# A minibinder against a SAR202 ester cyclase

A loop phenylalanine, lying directly beside another, was the most distinctive residue of this site on the ester cyclase from a SAR202 cluster bacterium. All three strands of the starting 66-residue minibinder reached it. Every structure and outcome described here was predicted by a model, and none was measured in an experiment.

Target sequence: MSEENKVFVRTFLDAFASGDVETTKGMIADDHVFHFPFFDGPMERDAHADTQAGFVAAIPDLKFEVHDQIAEEDKVATRFTITGTFTAPFQDMKPNGEAIEFSGTNIMRIVDGKNVEEWDSFDTMALIGQMGAIHGAH

Starting binder: DEDRERAREIAEEIADELAEEFGVDADDISMMIFRLSSSGPTFVLIFIFVDQDGRIRILRYRVRVR

That residue, target Phe39, belonged to a hydrophobic patch with Phe36, Phe38, Phe90 and Met93. The binder's first strand laid Met32 and Phe34 across the patch and paired backbone to backbone with target Gln91. Its other strands reached target Met125 and Ile128, while Arg4 and Arg8 of its helix formed salt bridges with target Asp92.

Each candidate was made from, and compared with, the parent sequence, meaning the best design up to that point. All replacements were in the binder.

## The first strand and its flanking loops

With p.Phe34Pro in the first strand, the binder was predicted to bind worse than the parent sequence. The phenylalanine had touched target Phe36, Phe39, Met43, Thr51, Phe90 and Gln91, whereas proline reached only Phe39. The loss of buried hydrophobic surface was the likely cost, and proline's constrained backbone may also have suited this spot poorly.

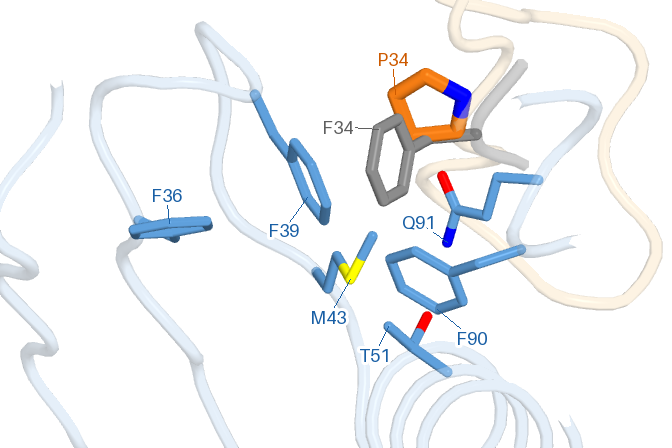
The p.Phe34Pro replacement among target Phe36, Phe39, Thr51 and Phe90, with the old side chain gray, the new one orange and target residues blue. Throughout, dashed lines are the polar contacts of just the one model drawn; only those that persist from model to model count as bonds in the text.

The p.Ser38Val candidate formed a complex modelled as less tight than that of the parent sequence. In the loop after the first strand, serine had grazed target Glu44, Asp46 and Asp50, and valine settled against Asp46. A nonpolar side chain was probably a poor substitute for a hydroxyl among these acids.

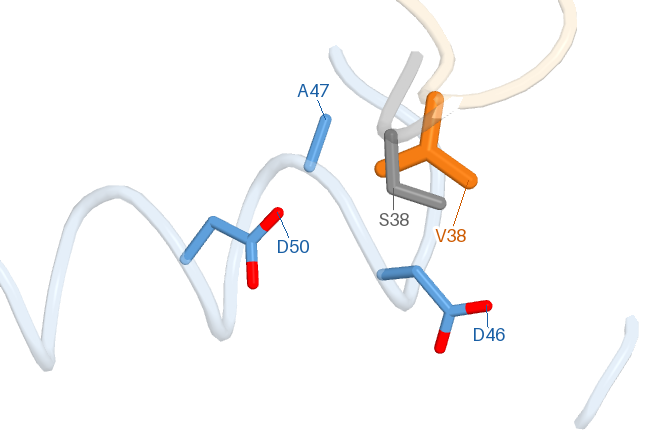
The p.Ser38Val replacement near target Asp46, Ala47 and Asp50.

Introduced together into the first strand, p.Met32Gln and p.Arg35Trp severely compromised the predicted affinity. Methionine had rested against target Phe38, Phe90 and Met93, while arginine had only skimmed Ala47. The candidate could not be placed reliably on the target. A polar amide in the hydrophobic patch was a plausible cause, but the bulky tryptophan could also have contributed.

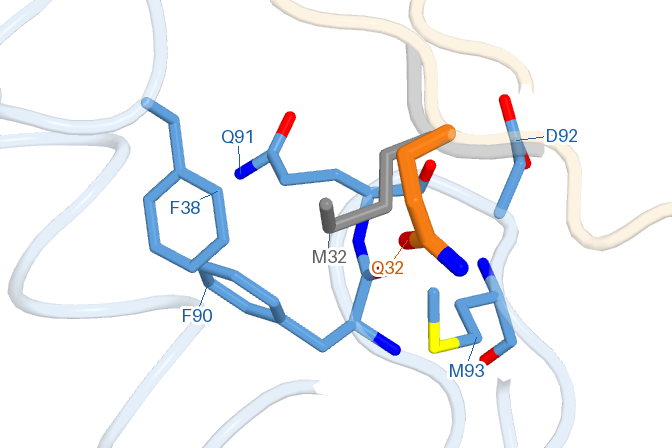
The p.Met32Gln replacement, laid onto the earlier design's pose, beside target Phe38, Phe90 and Met93.

In terms of predicted binding, the loop replacements p.Asp28Asn and p.Gly40Thr made the binder superior to the parent sequence. Asparagine leaned on target His135 just as aspartate had, and binder position 40 held no lasting target contact before or after. The contacts did not explain the gain, and neither replacement could be credited alone. Both were carried forward.

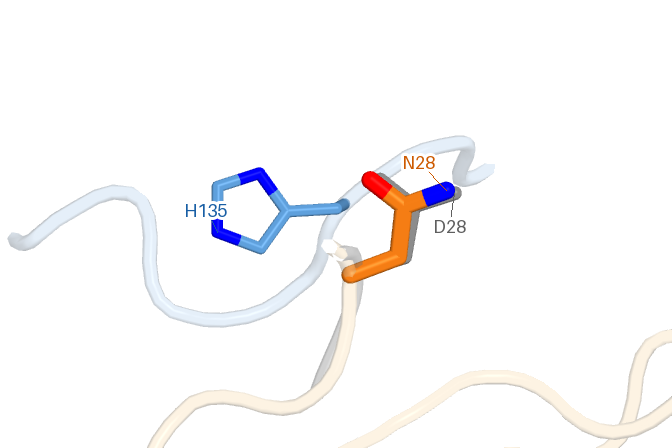
The p.Asp28Asn replacement beside target His135.

With p.Phe34Ser and p.Leu36Met in the first strand, the binder was expected to bind far worse than the new parent sequence. Serine kept contact with target Phe39 and hydrogen-bonded to Gln91, but gave up Phe36, Thr51 and Phe90. Methionine retained leucine's contact with target Phe39 and added Gly41, Met43 and a backbone hydrogen bond to Glu44. These additions may have been too little to offset the missing ring, though the two effects were not separated.

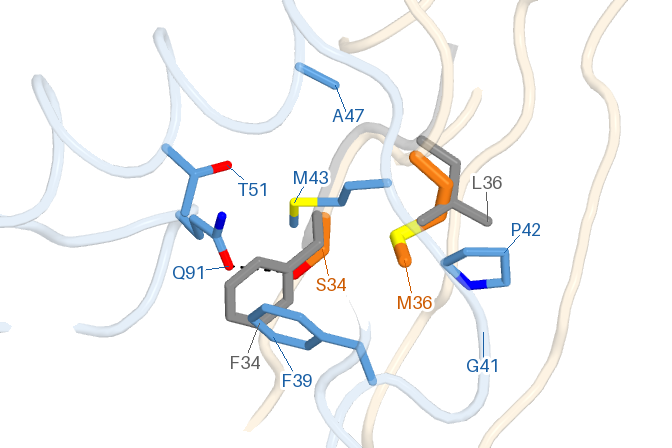
The p.Phe34Ser and p.Leu36Met replacements near target Phe39, Gly41, Met43 and Gln91.

## The sheet and the target's aromatic loop

The candidate carrying p.Val44Glu and p.Ile46Ala in the second strand was computed to bind less tightly than the parent sequence. Glutamate stayed on target Phe39 and added hydrogen bonds to the backbone of Asp40 and Gly41. Alanine touched target Phe38 and Phe39, where isoleucine had touched Phe38. Despite the added contacts, a negative charge near target Asp40 or thinner hydrophobic cover over the rings may have been costly.

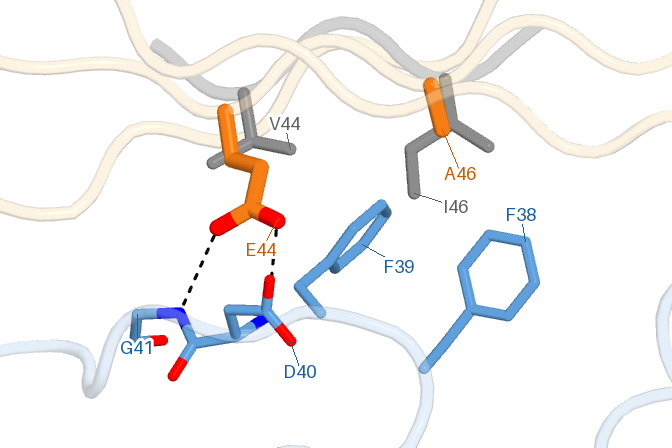
The p.Val44Glu and p.Ile46Ala replacements against target Phe38, Phe39, Asp40 and Gly41.

Placed in the loop after the first strand, p.Ser39Arg conserved the predicted affinity. Serine had had no stable partner, and arginine only brushed target Glu44, apparently too loosely for the opposite charges to matter. The parent sequence was retained, as it was after every tie or loss.

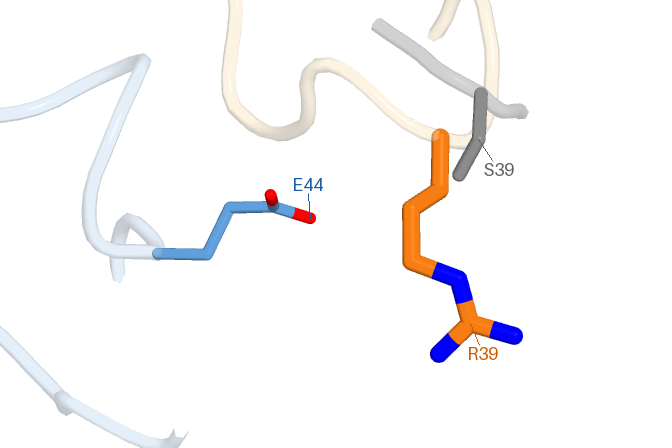
The p.Ser39Arg replacement near target Glu44.

For modelled binding, p.Ser37Gln and p.Val44Trp left the binder on par with the parent sequence. In the first strand, glutamine turned a glancing contact with target Glu44 into a closer one. In the second, tryptophan kept target Phe39, reached Asp40 and hydrogen-bonded to its backbone. Binder Arg4 meanwhile lost its links to target Gln91 and Asp92. The larger side chains seemed to fit without net benefit.

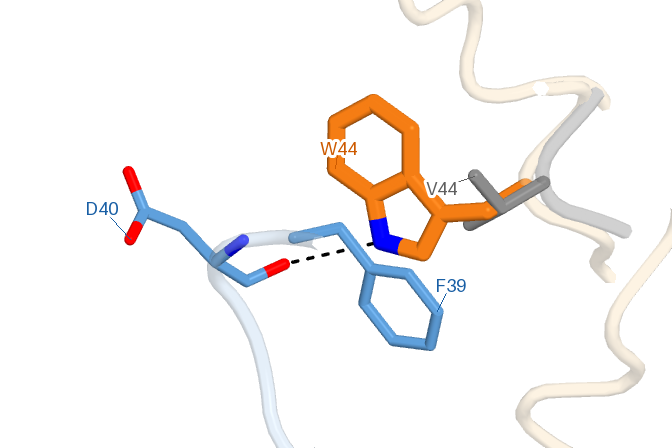
The p.Val44Trp replacement beside target Phe39 and Asp40.

## The start of the first strand

With p.Met31Val in place, the binder was predicted to bind about the same. Both side chains lay at the fringe of target Gln91, Asp92 and Met93. This position seemed to contribute little directly, which would explain why a shorter, branched residue was tolerated.

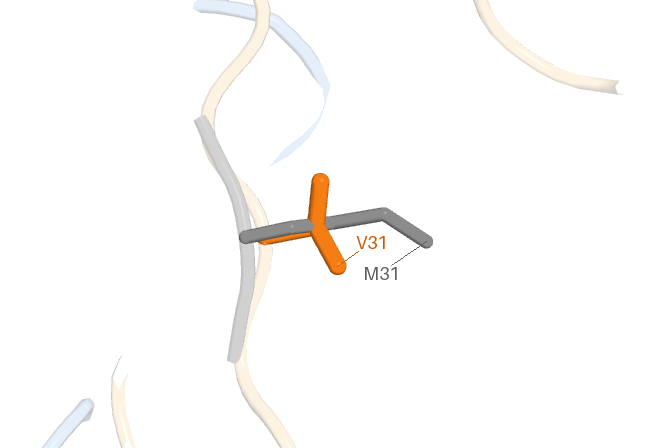
The p.Met31Val replacement, with no target residue close enough to be drawn.

The complex with the p.Met32Gln and p.Ser37Ala candidate was predicted to be far weaker than that of the parent sequence. No dependable binding arrangement emerged. Methionine had sat among target Phe38, Phe90 and Met93, while serine had scarcely reached Glu44. Glutamine at binder position 32 had now accompanied the same collapse with different partners, making it the likely cause, although it was not tested alone.

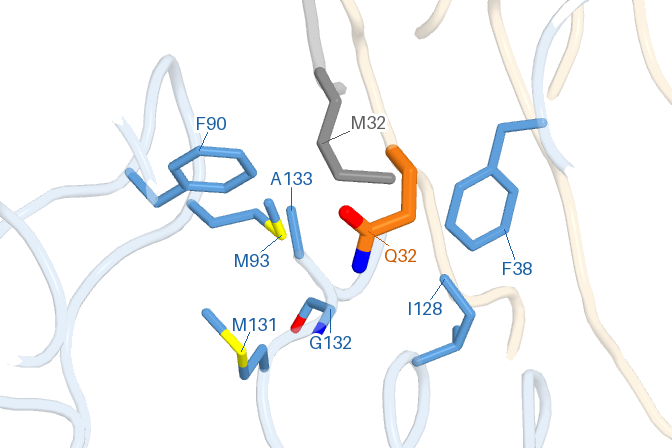
The p.Met32Gln replacement with target Phe38, Phe90, Met93 and Ile128.

Introduced alone, p.Met32Leu gave a computed affinity that was essentially unchanged. Leucine held target Phe90 but lacked methionine's contacts with Phe38 and Met93. Set beside the glutamine candidates, this suggested that hydrophobic character mattered more here than exact shape.

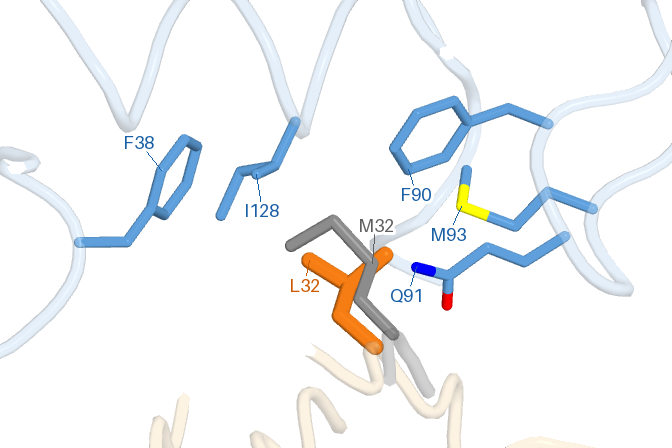
The p.Met32Leu replacement near target Phe38, Phe90 and Met93.

## The second strand and the target's C-terminal region

In predicted binding, p.Ile46Tyr and p.Ile48Val made the binder far inferior to the parent sequence. Tyrosine kept target Phe38, hydrogen-bonded to its backbone and reached Ile128. Valine kept target Ile128 but exchanged Ala133 for Gly132. Binder Ser30 likewise moved from target Ala133 to Gly132, and binder Asn28 lost target His135. The redistributed bulk appeared to have shifted this edge of the interface, though neither replacement could be singled out.

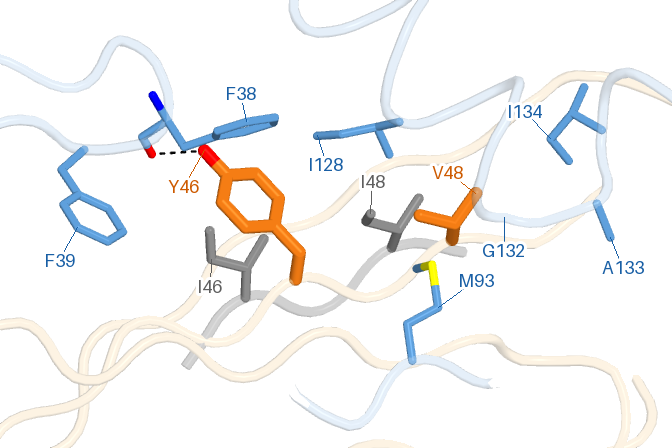
The p.Ile46Tyr and p.Ile48Val replacements near target Phe38, Ile128, Gly132 and Ala133.

With p.Val50Phe further along the second strand, the binder was expected to bind worse. Valine had made only faint contact with target Ile134, His135 and Ala137, while phenylalanine lay firmly against Ile134 and His135. The contacts offered no clear reason for the decline.

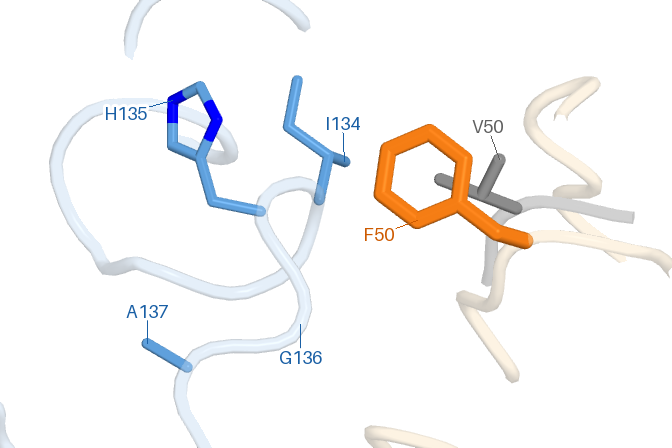
The p.Val50Phe replacement beside target Ile134, His135, Gly136 and Ala137.

## The helix and sheet around the hydrophobic patch

The candidate combining p.Arg4Glu in the helix with p.Met31Arg in the first strand was modelled to bind about as tightly as the parent sequence. Glutamate gave up arginine's hydrogen bond to target Gln91 and salt bridge with Asp92, while binder position 31 stayed peripheral to that same target loop. The Arg4 links therefore looked dispensable, at least in this pairing.

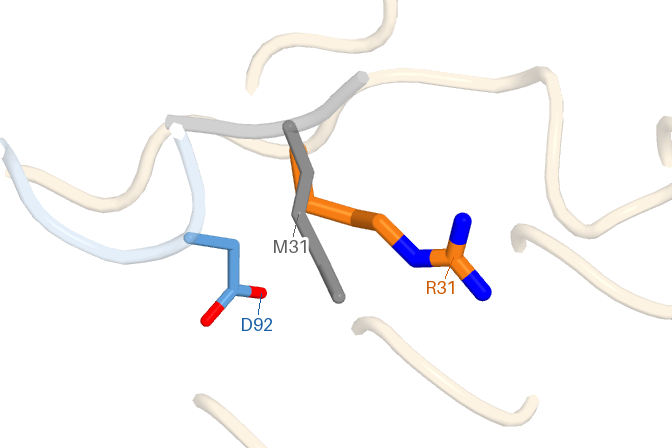
The p.Met31Arg replacement near target Asp92.

Brought into the first strand together, p.Ile33Val and p.Arg35Pro preserved the predicted affinity. Valine lost isoleucine's contact with target Asp92, and the backbone pairing with target Gln91 gave way to a different hydrogen bond to that residue. Proline rested on target Ala47, where arginine had only skirted Met43 and Ala47. Small gains and losses may have cancelled.

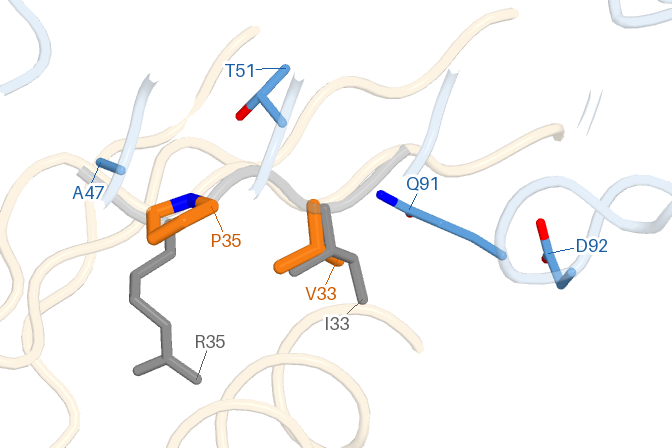
The p.Ile33Val and p.Arg35Pro replacements near target Ala47, Thr51, Gln91 and Asp92.

As for computed binding, p.Met32Phe and p.Val50Tyr put the binder level with the parent sequence. Phenylalanine kept target Phe90 and Met93 and traded Phe38 for Ala133, consistent with a position that accepted varied hydrophobic residues. Tyrosine lay along target Ile134 to Ala137, a stretch valine had hardly engaged. Since a ring at binder position 50 had fared worse before, the two replacements may have offset each other.

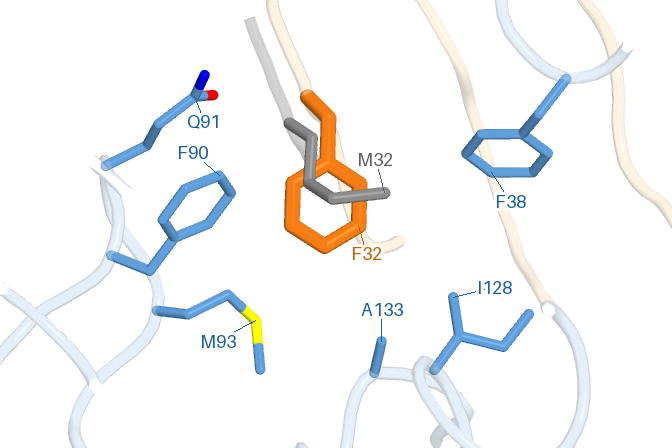
The p.Met32Phe replacement among target Phe38, Phe90, Met93 and Ala133.

With p.Arg35Leu in the first strand, the binder was predicted to bind better than the parent sequence. Leucine nestled against target Ala47, which arginine had only grazed. Binder Phe34 also reached target Phe55, while binder Arg4 let go of target Gln91 and Asp92. A nonpolar side chain plausibly suited the alanine's methyl group. The candidate with proline here had made similar contacts and only tied, so leucine's better fit to a strand may also have counted. This replacement was carried forward.

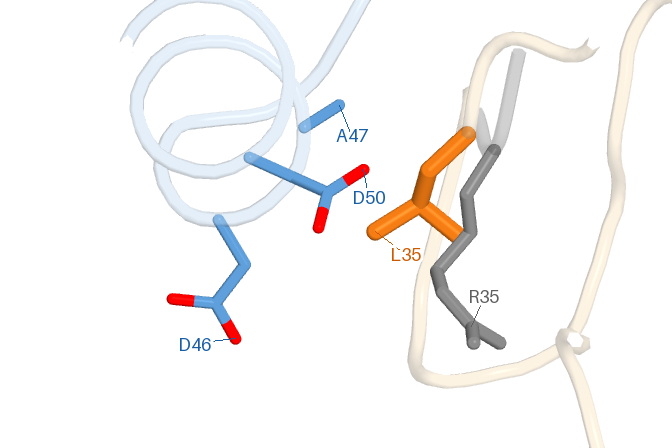
The p.Arg35Leu replacement beside target Asp46, Ala47 and Asp50.

The complex with the p.Ser39Arg and p.Ile46Val candidate was predicted to be about as tight as that of the updated parent sequence. This time the loop arginine formed a salt bridge with target Glu44, which serine had merely approached. In the second strand, valine lost isoleucine's hold on target Phe38 and only brushed Phe39, and binder Phe34 lost target Phe90. The new charge pair may have balanced the poorer packing.

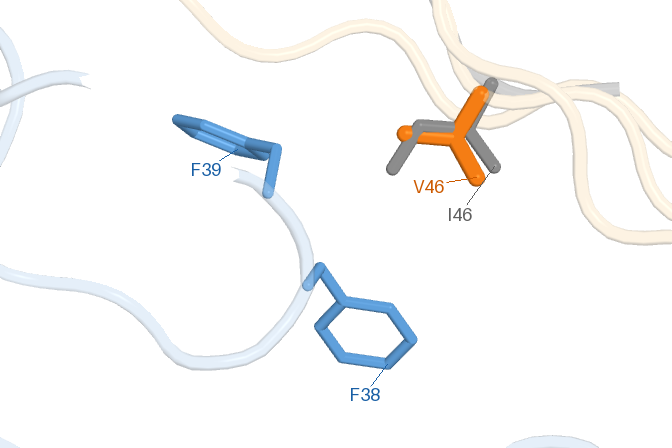
The p.Ile46Val replacement near target Phe38 and Phe39.

Introduced into the first strand, p.Ile33Leu and p.Phe34Val compromised the predicted affinity. Leucine restored backbone pairing with target Gln91 and contact with Asp92, and binder Arg4 regained its links to both. Valine kept target Phe36 and Phe39 but fell short of Thr51, Phe55 and Phe90. Loss of the ring was the likelier cause, in line with the other replacements at binder position 34, although it was not isolated here.

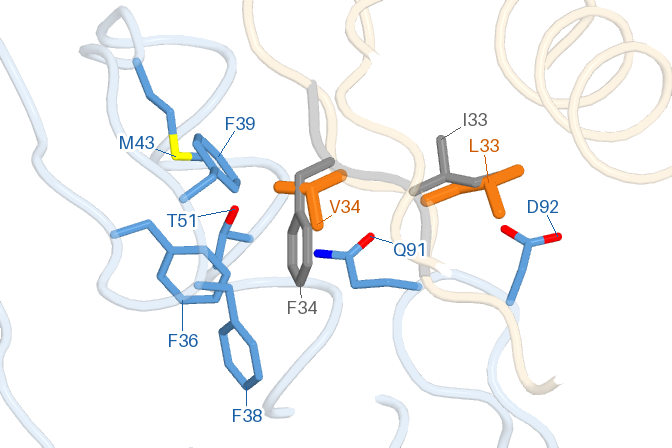
The p.Ile33Leu and p.Phe34Val replacements near target Phe36, Phe39, Thr51, Gln91 and Asp92.

## The interface as a whole

The best design carried p.Asp28Asn, p.Arg35Leu and p.Gly40Thr. It was predicted to bind far better than the starting binder, and its interface was modelled with confidence.

Final binder: DEDRERAREIAEEIADELAEEFGVDADNISMMIFLLSSSTPTFVLIFIFVDQDGRIRILRYRVRVR

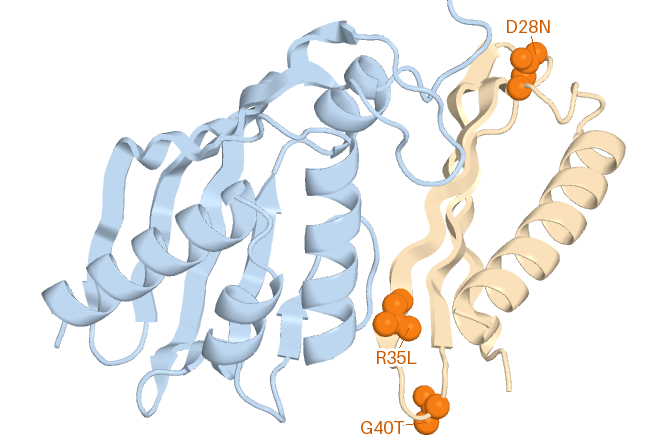
The final complex, with the target pale blue, the binder pale orange and the side chains that differ from the start shown as orange spheres.

The predictions favored a binder strand that presented large hydrophobic side chains to the target's aromatic patch. Binder position 34 did best as phenylalanine, spanning target Phe36, Phe39, Thr51, Phe55 and Phe90. Binder position 32 accepted methionine, leucine or, in one pairing, phenylalanine, and position 35 did best as leucine against target Ala47. On the second strand, the predictions favored keeping binder Ile46 on target Phe38 and binder Ile48 on target Ile128 and Ala133.

Around this core, they favored small polar residues: binder Ser38 beside target Asp46, and binder Asn28 and Thr40 as a pair, for reasons the contacts did not reveal. Binder positions 4, 31 and 39 tolerated the replacements tried.

The predictions argued against a smaller residue at binder position 34, glutamine at 32, valine at 38 and phenylalanine at 50. They also disfavored pairing binder Glu44 with Ala46, or Tyr46 with Val48. Extra hydrogen bonds or bulk at the rim brought no reliable predicted gain, and keeping the hydrophobic patch covered appeared to matter more.